The target is a PASTA domain-containing protein from Cystobacterineae.

Target sequence: MSDALDLDALLVDLRESLARVHARLGAGPFVLGPVELELRGQVTATGTGMRFTPGGSGEVRAVFVQTGPEAAPPTAPELLGLTRSAAVRRARLAGASLEVTDVPCLSPEQAGRVCWQRPAAGGPLPEGRMSVGLYVSR

Starting minibinder sequence: QKTFKLPFDFSEVKAELTKGKNIYEVIIEKFKGPILMVEIYREIDGKLIEKIEFFTEENDVEKLILQVVEFLN

Predicted starting complex, target first:
Amino acid sequence: MSDALDLDALLVDLRESLARVHARLGAGPFVLGPVELELRGQVTATGTGMRFTPGGSGEVRAVFVQTGPEAAPPTAPELLGLTRSAAVRRARLAGASLEVTDVPCLSPEQAGRVCWQRPAAGGPLPEGRMSVGLYVSR
Amino acid sequence: QKTFKLPFDFSEVKAELTKGKNIYEVIIEKFKGPILMVEIYREIDGKLIEKIEFFTEENDVEKLILQVVEFLN
Repeated sequence: MSDALDLDALLVDLRESLARVHARLGAGPFVLGPVELELRGQVTATGTGMRFTPGGSGEVRAVFVQTGPEAAPPTAPELLGLTRSAAVRRARLAGASLEVTDVPCLSPEQAGRVCWQRPAAGGPLPEGRMSVGLYVSR
Repeated sequence: QKTFKLPFDFSEVKAELTKGKNIYEVIIEKFKGPILMVEIYREIDGKLIEKIEFFTEENDVEKLILQVVEFLN
């Protein structure tokens, strides 16, 4: 009785955790596919949602499918101010290939940092391409 | 940001990870007390190549999956 859980909140928390993993893995060679959680217990509908009570013979199976950049229209990430390696990583996470153009450094503090980007952050990526200008010292 | 810890009454988590041609089926289940068993089946082109097992007390799903990735690196 007092052990019931808010199933809706539990599933939202899991989905958010899996989304973070999916995003973090996007910088590397691993891709997270479907995740399935199985719980032993009972589900009771309430006026405000679903409650989960552990135990008994009941079973809940939830499947979470991750969507990649191809499944949703991609938008350009914020790359300004990043180093080359960080910009490449963030672009890859967003599903974009990155072209880098060297720009003469205006001051030493700017060297190695992205000074402009196309598309602007939040803009569409119809072909998954981005360009940045990267300050370089001479 | 909220972390997700496996509830006491979970029976199984299955996760798929891919790396190139490798497909890893990851199965997480209770072993003894707070200890979880993680089984990893590596497949290439539908053929089982390798089975790996390890044990952990980690119950945070995000950390568990990242542990598996680190183990496989």

All structures and outcomes described here were computed, not measured in an experiment.

The first step made the binder mutations F4L, L17K and E62L. Loop residue F4 had rested against target L10, D13 and L14, strand residue L17 against target L32, and helix residue E62 against target V21, with salt bridges to R20 and R24. For predicted binding, the combination was detrimental. The binder adopted a different pose, with L4 at target L39, V43 and F52, L62 at target S17, and K17 without a steady partner. Disturbing several anchors together probably undermined the original arrangement.

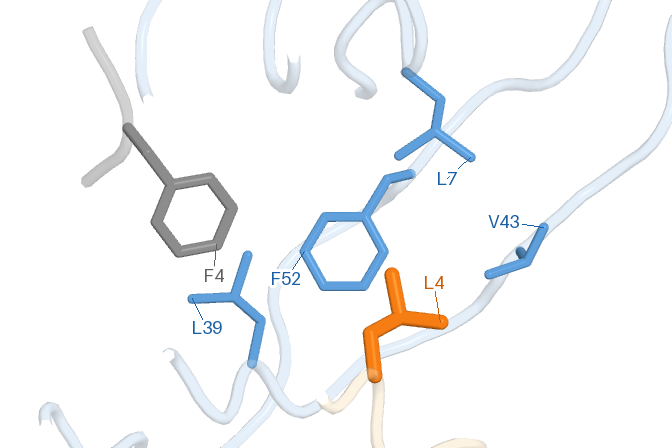
F4L near target L39, V43 and F52, with the old side chain gray, the new one orange and target residues blue. The close-ups each come from a single predicted structure, whose polar contacts are dashed; the text goes by what most predictions agree on, which may be fewer bonds.

The starting sequence remained the working design and received F10H, E62R and L72I. Loop residue F10 had grazed target L37, E38 and L39, E62 had paired with the target arginines, and helix residue L72 had met target F30. Predicted binding was on a par with the working design. H10 brushed target R40, and I72 retained F30. R62 faced like charges but lay against target R20 and V21, so its long chain may have offset the lost salt bridges.

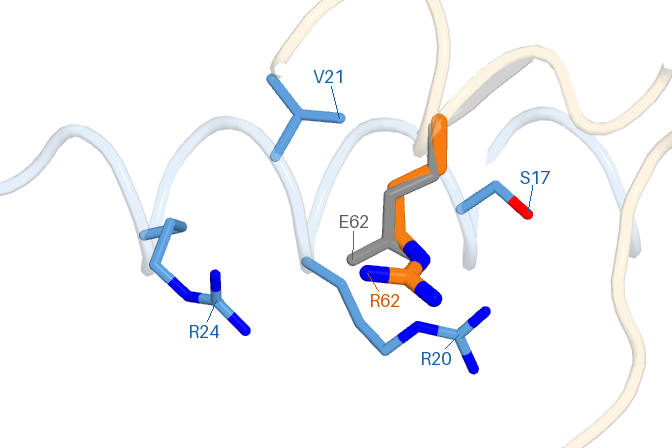
E62R beside target S17, R20, V21 and R24.

Next came D9N, T18N and L66S. Loop residue D9 had touched target P54 and hydrogen-bonded to R40, strand residue T18 had bonded to target V31, and helix residue L66 had skimmed target R24 and L25. The outcome was no real change in predicted binding. Both asparagines kept the hydrogen bonds, which joined backbone to backbone and presumably depended little on the side chain. S66 only grazed R24.

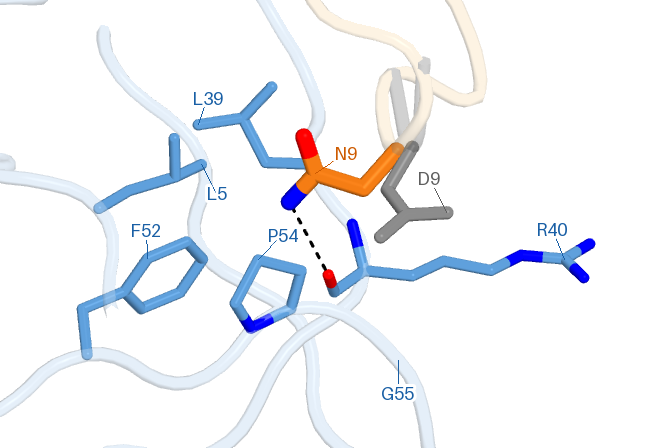
D9N near target L39, R40, F52 and P54.

D9G was then combined with S11K and V68A. D9 had met target R40 and P54, strand residue S11 had hydrogen-bonded to both backbone and side chain of target E38, and helix residue V68 had no steady partner. These mutations were predicted to be neutral. G9 kept its backbone bond but lost P54. K11 formed a salt bridge with E38, although repulsion from nearby target R40 may have cancelled the benefit.

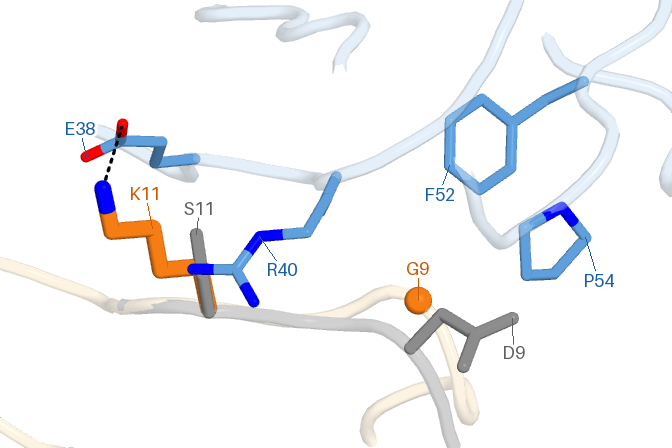
S11K and D9G near target E38, R40 and P54.

Another step joined D9G and S11K, beside target R40 and E38, with E43F, at a strand position lacking steady target contact. Computed binding again matched the working design. K11 lay between the same opposing charges and F43 found no partner, which probably explains the repeated result.

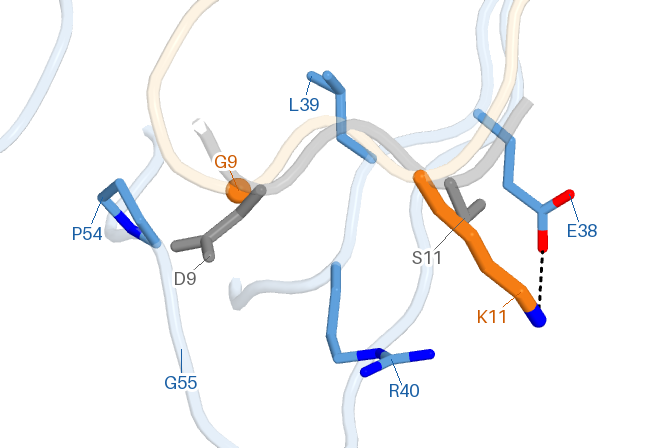
S11K and D9G beside target E38, L39, R40 and P54.

S11R, E12Q and E16D all altered the binder's first strand. S11 and E12 had bonded to target E38, with E12 close to its like charge, while E16 had lain along target G33 and P34. The predicted outcome was essentially unchanged binding. R11 formed salt bridges to target E38 and E59, Q12 removed the repulsion, and D16 preserved the old contacts. Backbone pairing, which persisted, seemed to matter more here than charge.

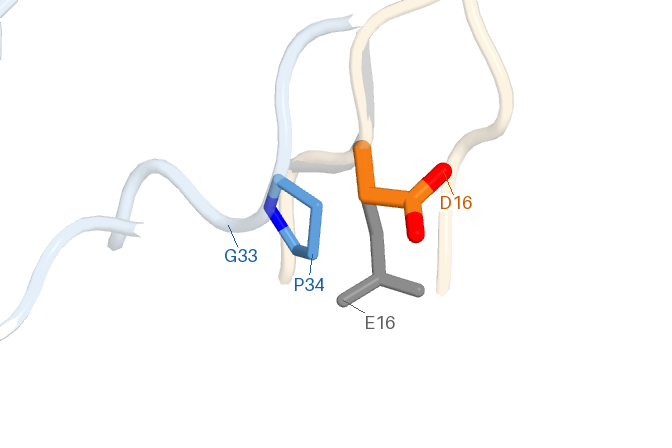
E16D beside target G33 and P34.

Q1M, F10T and L72A followed. Terminal Q1 had brushed target R20, F10 had skimmed the target strand around E38, and L72 had touched target F30. For modelled binding, the set was neutral. The pose shifted, M1 had no lasting contact, T10 met target R40, and A72 still reached F30. New contacts from binder F8 to target L5, F52 and P54 perhaps balanced losses elsewhere.

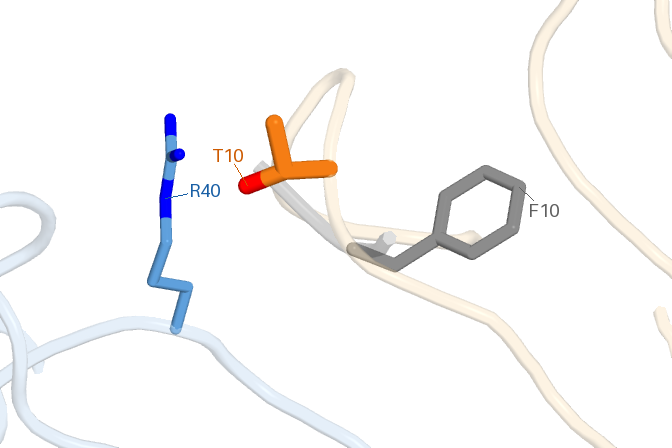
F10T beside target R40.

The next variant carried Q1D, E12G and V13F. Q1 had been marginal at target R20, E12 had bonded to target E38, and strand residue V13 had only grazed target V35, E36 and L37. The prediction was parity with the working design. D1 stayed marginal, G12 kept the backbone bond, and F13 settled against V35 and L37. Glycine's flexibility may have offset the fuller hydrophobic contact.

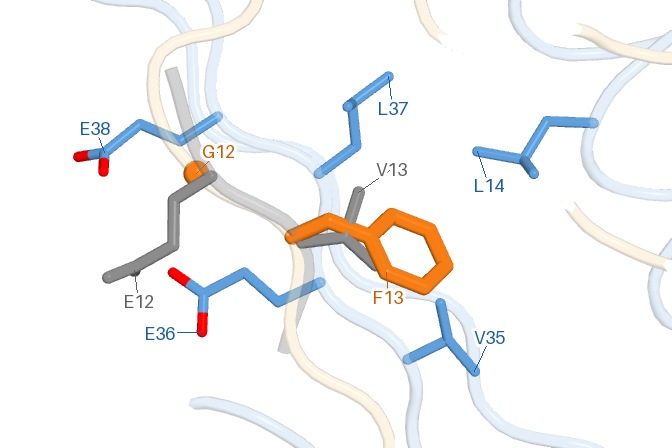
E12G and V13F along target V35, E36, L37 and E38.

F4R, K19I and L72R were introduced together. F4 had covered target L10, D13 and L14, strand residue K19 had leaned on target P29 and F30, and L72 had shared F30. The outcome was a large loss of predicted binding. The binder could not be placed reliably, leaving no contacts to interpret. Putting charged arginines into two largely hydrophobic sites was a plausible cause, though no single mutation could be blamed.

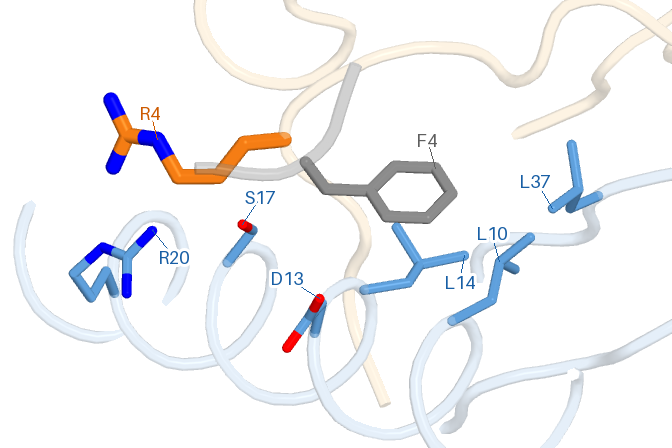
F4R near target L10, D13, L14 and S17.

Q1R, E62D and L72Y replaced the residues grazing target R20, bridging to target R20 and R24, and touching target F30, respectively. Their effect on predicted binding was detrimental. R1 had no steady partner, Y72 only skimmed F30, and D62 lost the salt bridges and close contact with target V21. Since arginine had been tolerated at 62, reach may have mattered more than charge, although tyrosine could also have fitted poorly.

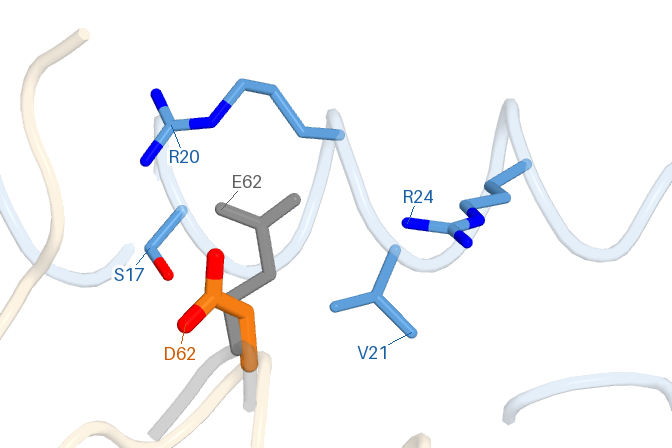
E62D beside target S17, R20, V21 and R24.

Q1G, F4W and L66F came next. Q1 and L66 had made only glancing contacts with the target helix, whereas F4 had sat against its L10, D13 and L14. Computed binding was level with the working design. G1 remained peripheral, and F66 covered target V21, R24 and L25. W4 kept the old side-chain partners, added target L37 and hydrogen-bonded to the L10 backbone. Either aromatic apparently suited position 4.

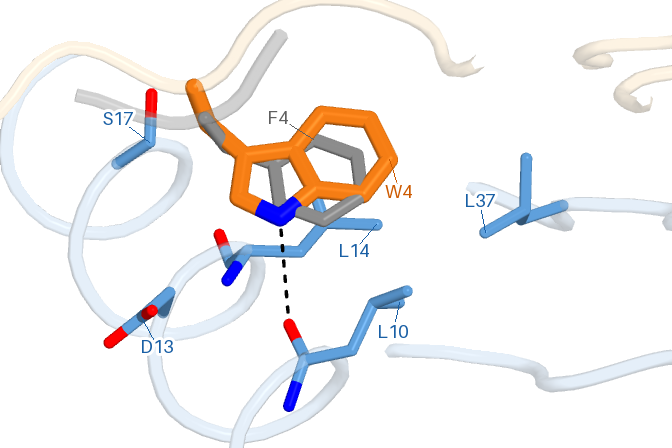
F4W among target L10, D13, L14 and L37.

D9G was next accompanied by K2P and V13L. Loop residue K2 had formed a salt bridge with target D13 and a backbone hydrogen bond to R20, D9 had met target R40 and P54, and V13 had skimmed the target strand. The outcome was a gain in predicted binding, and this variant became the working design. P2 and G9 kept their backbone bonds, L13 nestled against target V35 and L37, and binder P7 and F8 gained contacts with target L10 and P54, respectively. Better hydrophobic fit may have helped, but V13F had reached the same partners without a gain, and no mutation was isolated.

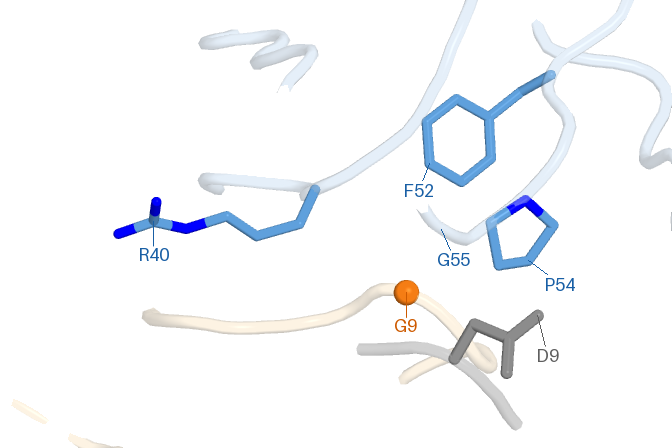
D9G near target R40, F52 and P54.

This design received P2I, L17S and I65T. P2 had bonded to target R20, L17 had rested on target L32, and helix residue I65 had touched target V21 and L32. The mutations were strongly detrimental to predicted binding, and no dependable pose emerged. Small polar residues at 17 and 65 probably left the hydrophobic patch around L32 poorly covered, consistent with the earlier loss involving L17K.

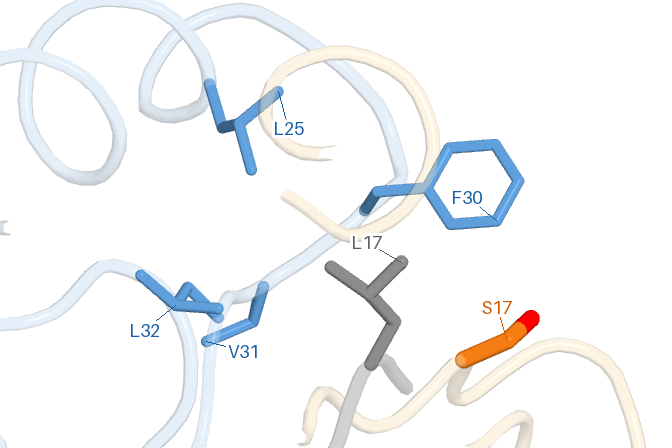
L17S near target L25, F30, V31 and L32.

P2S, Y24F and N73H were then tried. P2 had bonded to target R20, Y24 in the second strand had lain against target F30, and terminal N73 had brushed that same ring. Predicted binding equalled that of the working design. All three replacements kept these contacts, suggesting that neither the proline ring nor the tyrosine hydroxyl was essential.

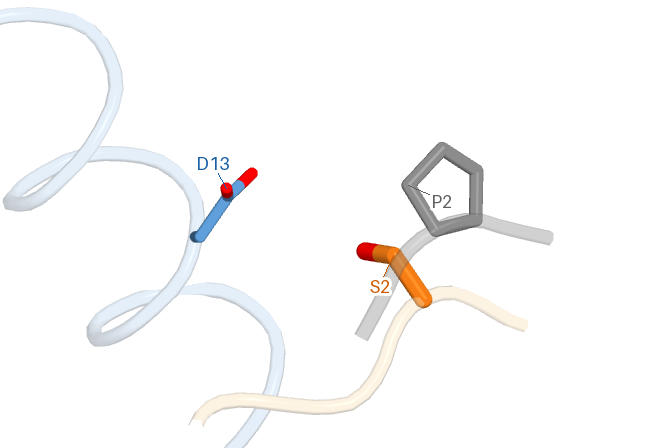
P2S near target D13.

E12R, K30P and N73Q followed. E12 had bonded to target E38, strand residue K30 had no steady partner, and N73 had grazed target F30. The outcome was no appreciable change in modelled binding. R12 kept the backbone bond and leaned on E38, while P30 and Q73 added no contacts. The original repulsion at 12 was probably minor.

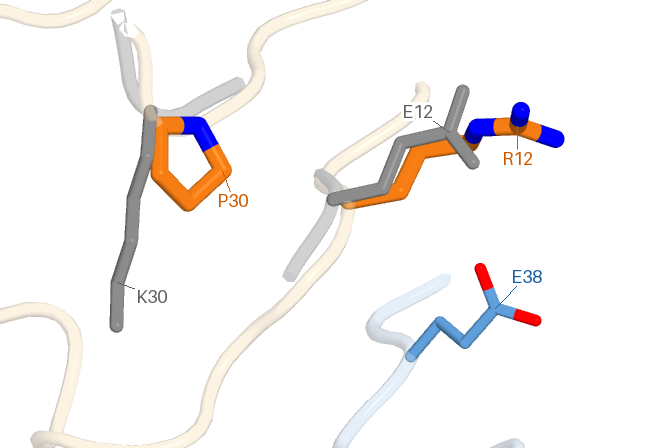
E12R and K30P, with target E38.

The following step combined Q1S, F8K and L66Q. Q1 had brushed target R20, loop residue F8 had touched target P54, and L66 now rested on target R24. For predicted binding, the combination was beneficial, and it became the working design. K8 retained P54 and formed a salt bridge with target D3, S1 stayed marginal, and Q66 had no steady contact. Binder E62 also gained a hydrogen bond to target S17. Lysine's nonpolar stem and charged tip plausibly suited its two partners, although the credit belonged to the whole set.

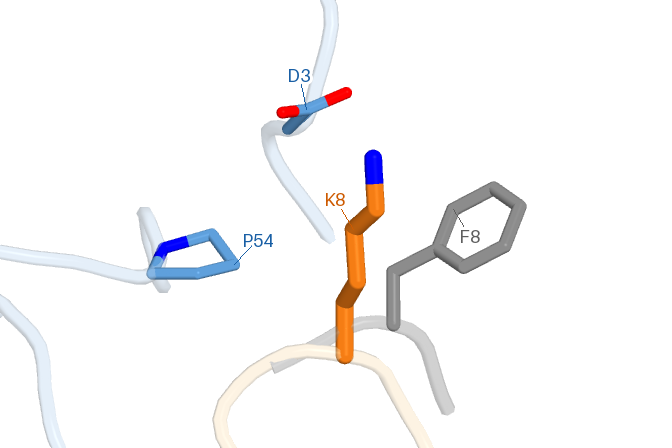
F8K beside target D3 and P54.

On this background came E16Q, M37E and Q66F. E16 had lain along target G33 and P34, while strand residue M37 and helix residue Q66 lacked steady partners. The computed result was parity with the working design. Q16 additionally reached target L93, E37 found no partner, and F66 covered target V21, R24 and L25. Binder E62 lost contacts with target S17 and R20, possibly cancelling these additions.

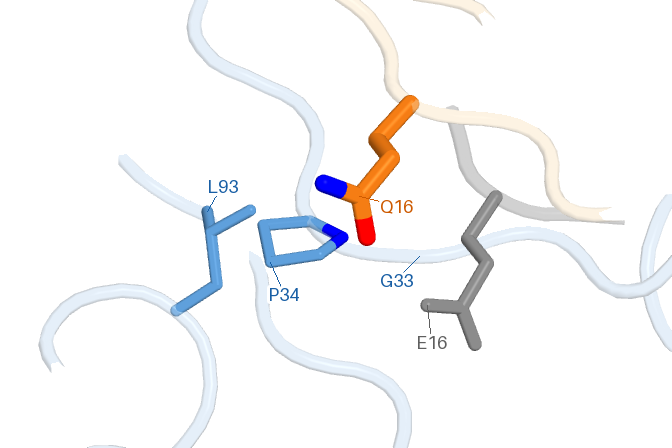
E16Q beside target G33, P34 and L93.

S11K, E12R and E16Q revisited the strand residues paired with target E38, G33 and P34. The outcome was no real change in predicted binding. K11 and R12 both formed salt bridges to E38, with K11 also reaching target E59 but lying near R40, and Q16 kept the old contacts. Once more, the unchanged backbone pairing seemed to outweigh charge.

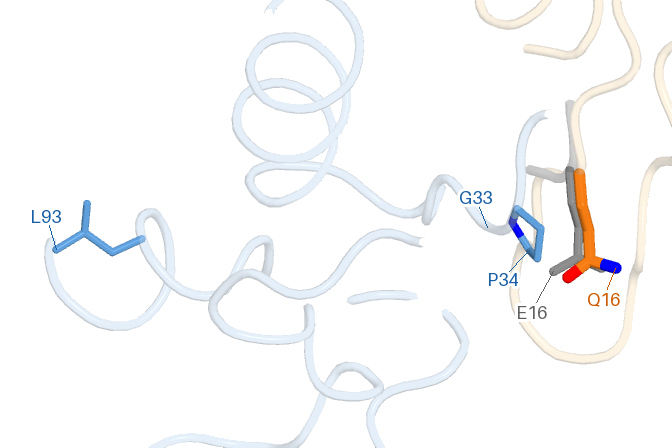
E16Q alongside target G33, P34 and L93.

The best design overall carried Q1S, K2P, F8K, D9G, V13L and L66Q. It had a confidently modelled interface and was predicted to bind far better than the start.

Final sequence: SPTFKLPKGFSELKAELTKGKNIYEVIIEKFKGPILMVEIYREIDGKLIEKIEFFTEENDVEKLIQQVVEFLN

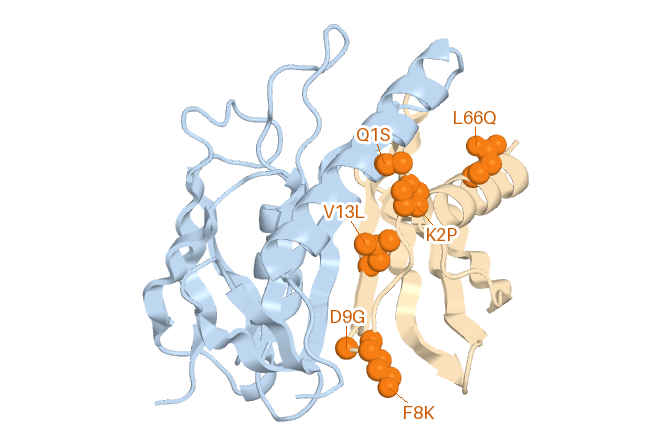
The final complex, with the target pale blue, the binder pale orange and side chains that differ from the start as orange spheres.

For this target, the predictions favor a binder whose positions 9 to 18 pair with the target backbone from R40 to V31. Side chains at 9, 11, 12, 16 and 18 can vary, and extra salt bridges to target E38 brought no evident gain. The favored hydrophobic contacts come from an aromatic at 4 against target L10 and L14, leucine at 13 against V35 and L37, leucine at 17 against L32, and isoleucine at 65 against V21. Binder K19, Y24, V69 and a small or aliphatic residue at 72 surround target F30.

The predictions also favor a long side chain at 62, such as glutamate reaching target R20, V21 and R24, and lysine at 8 near target D3. They argue against leucine or arginine at 4, polar residues at 17 and 65, leucine or aspartate at 62, and arginine or tyrosine at 72, although each of these was tested only alongside other mutations.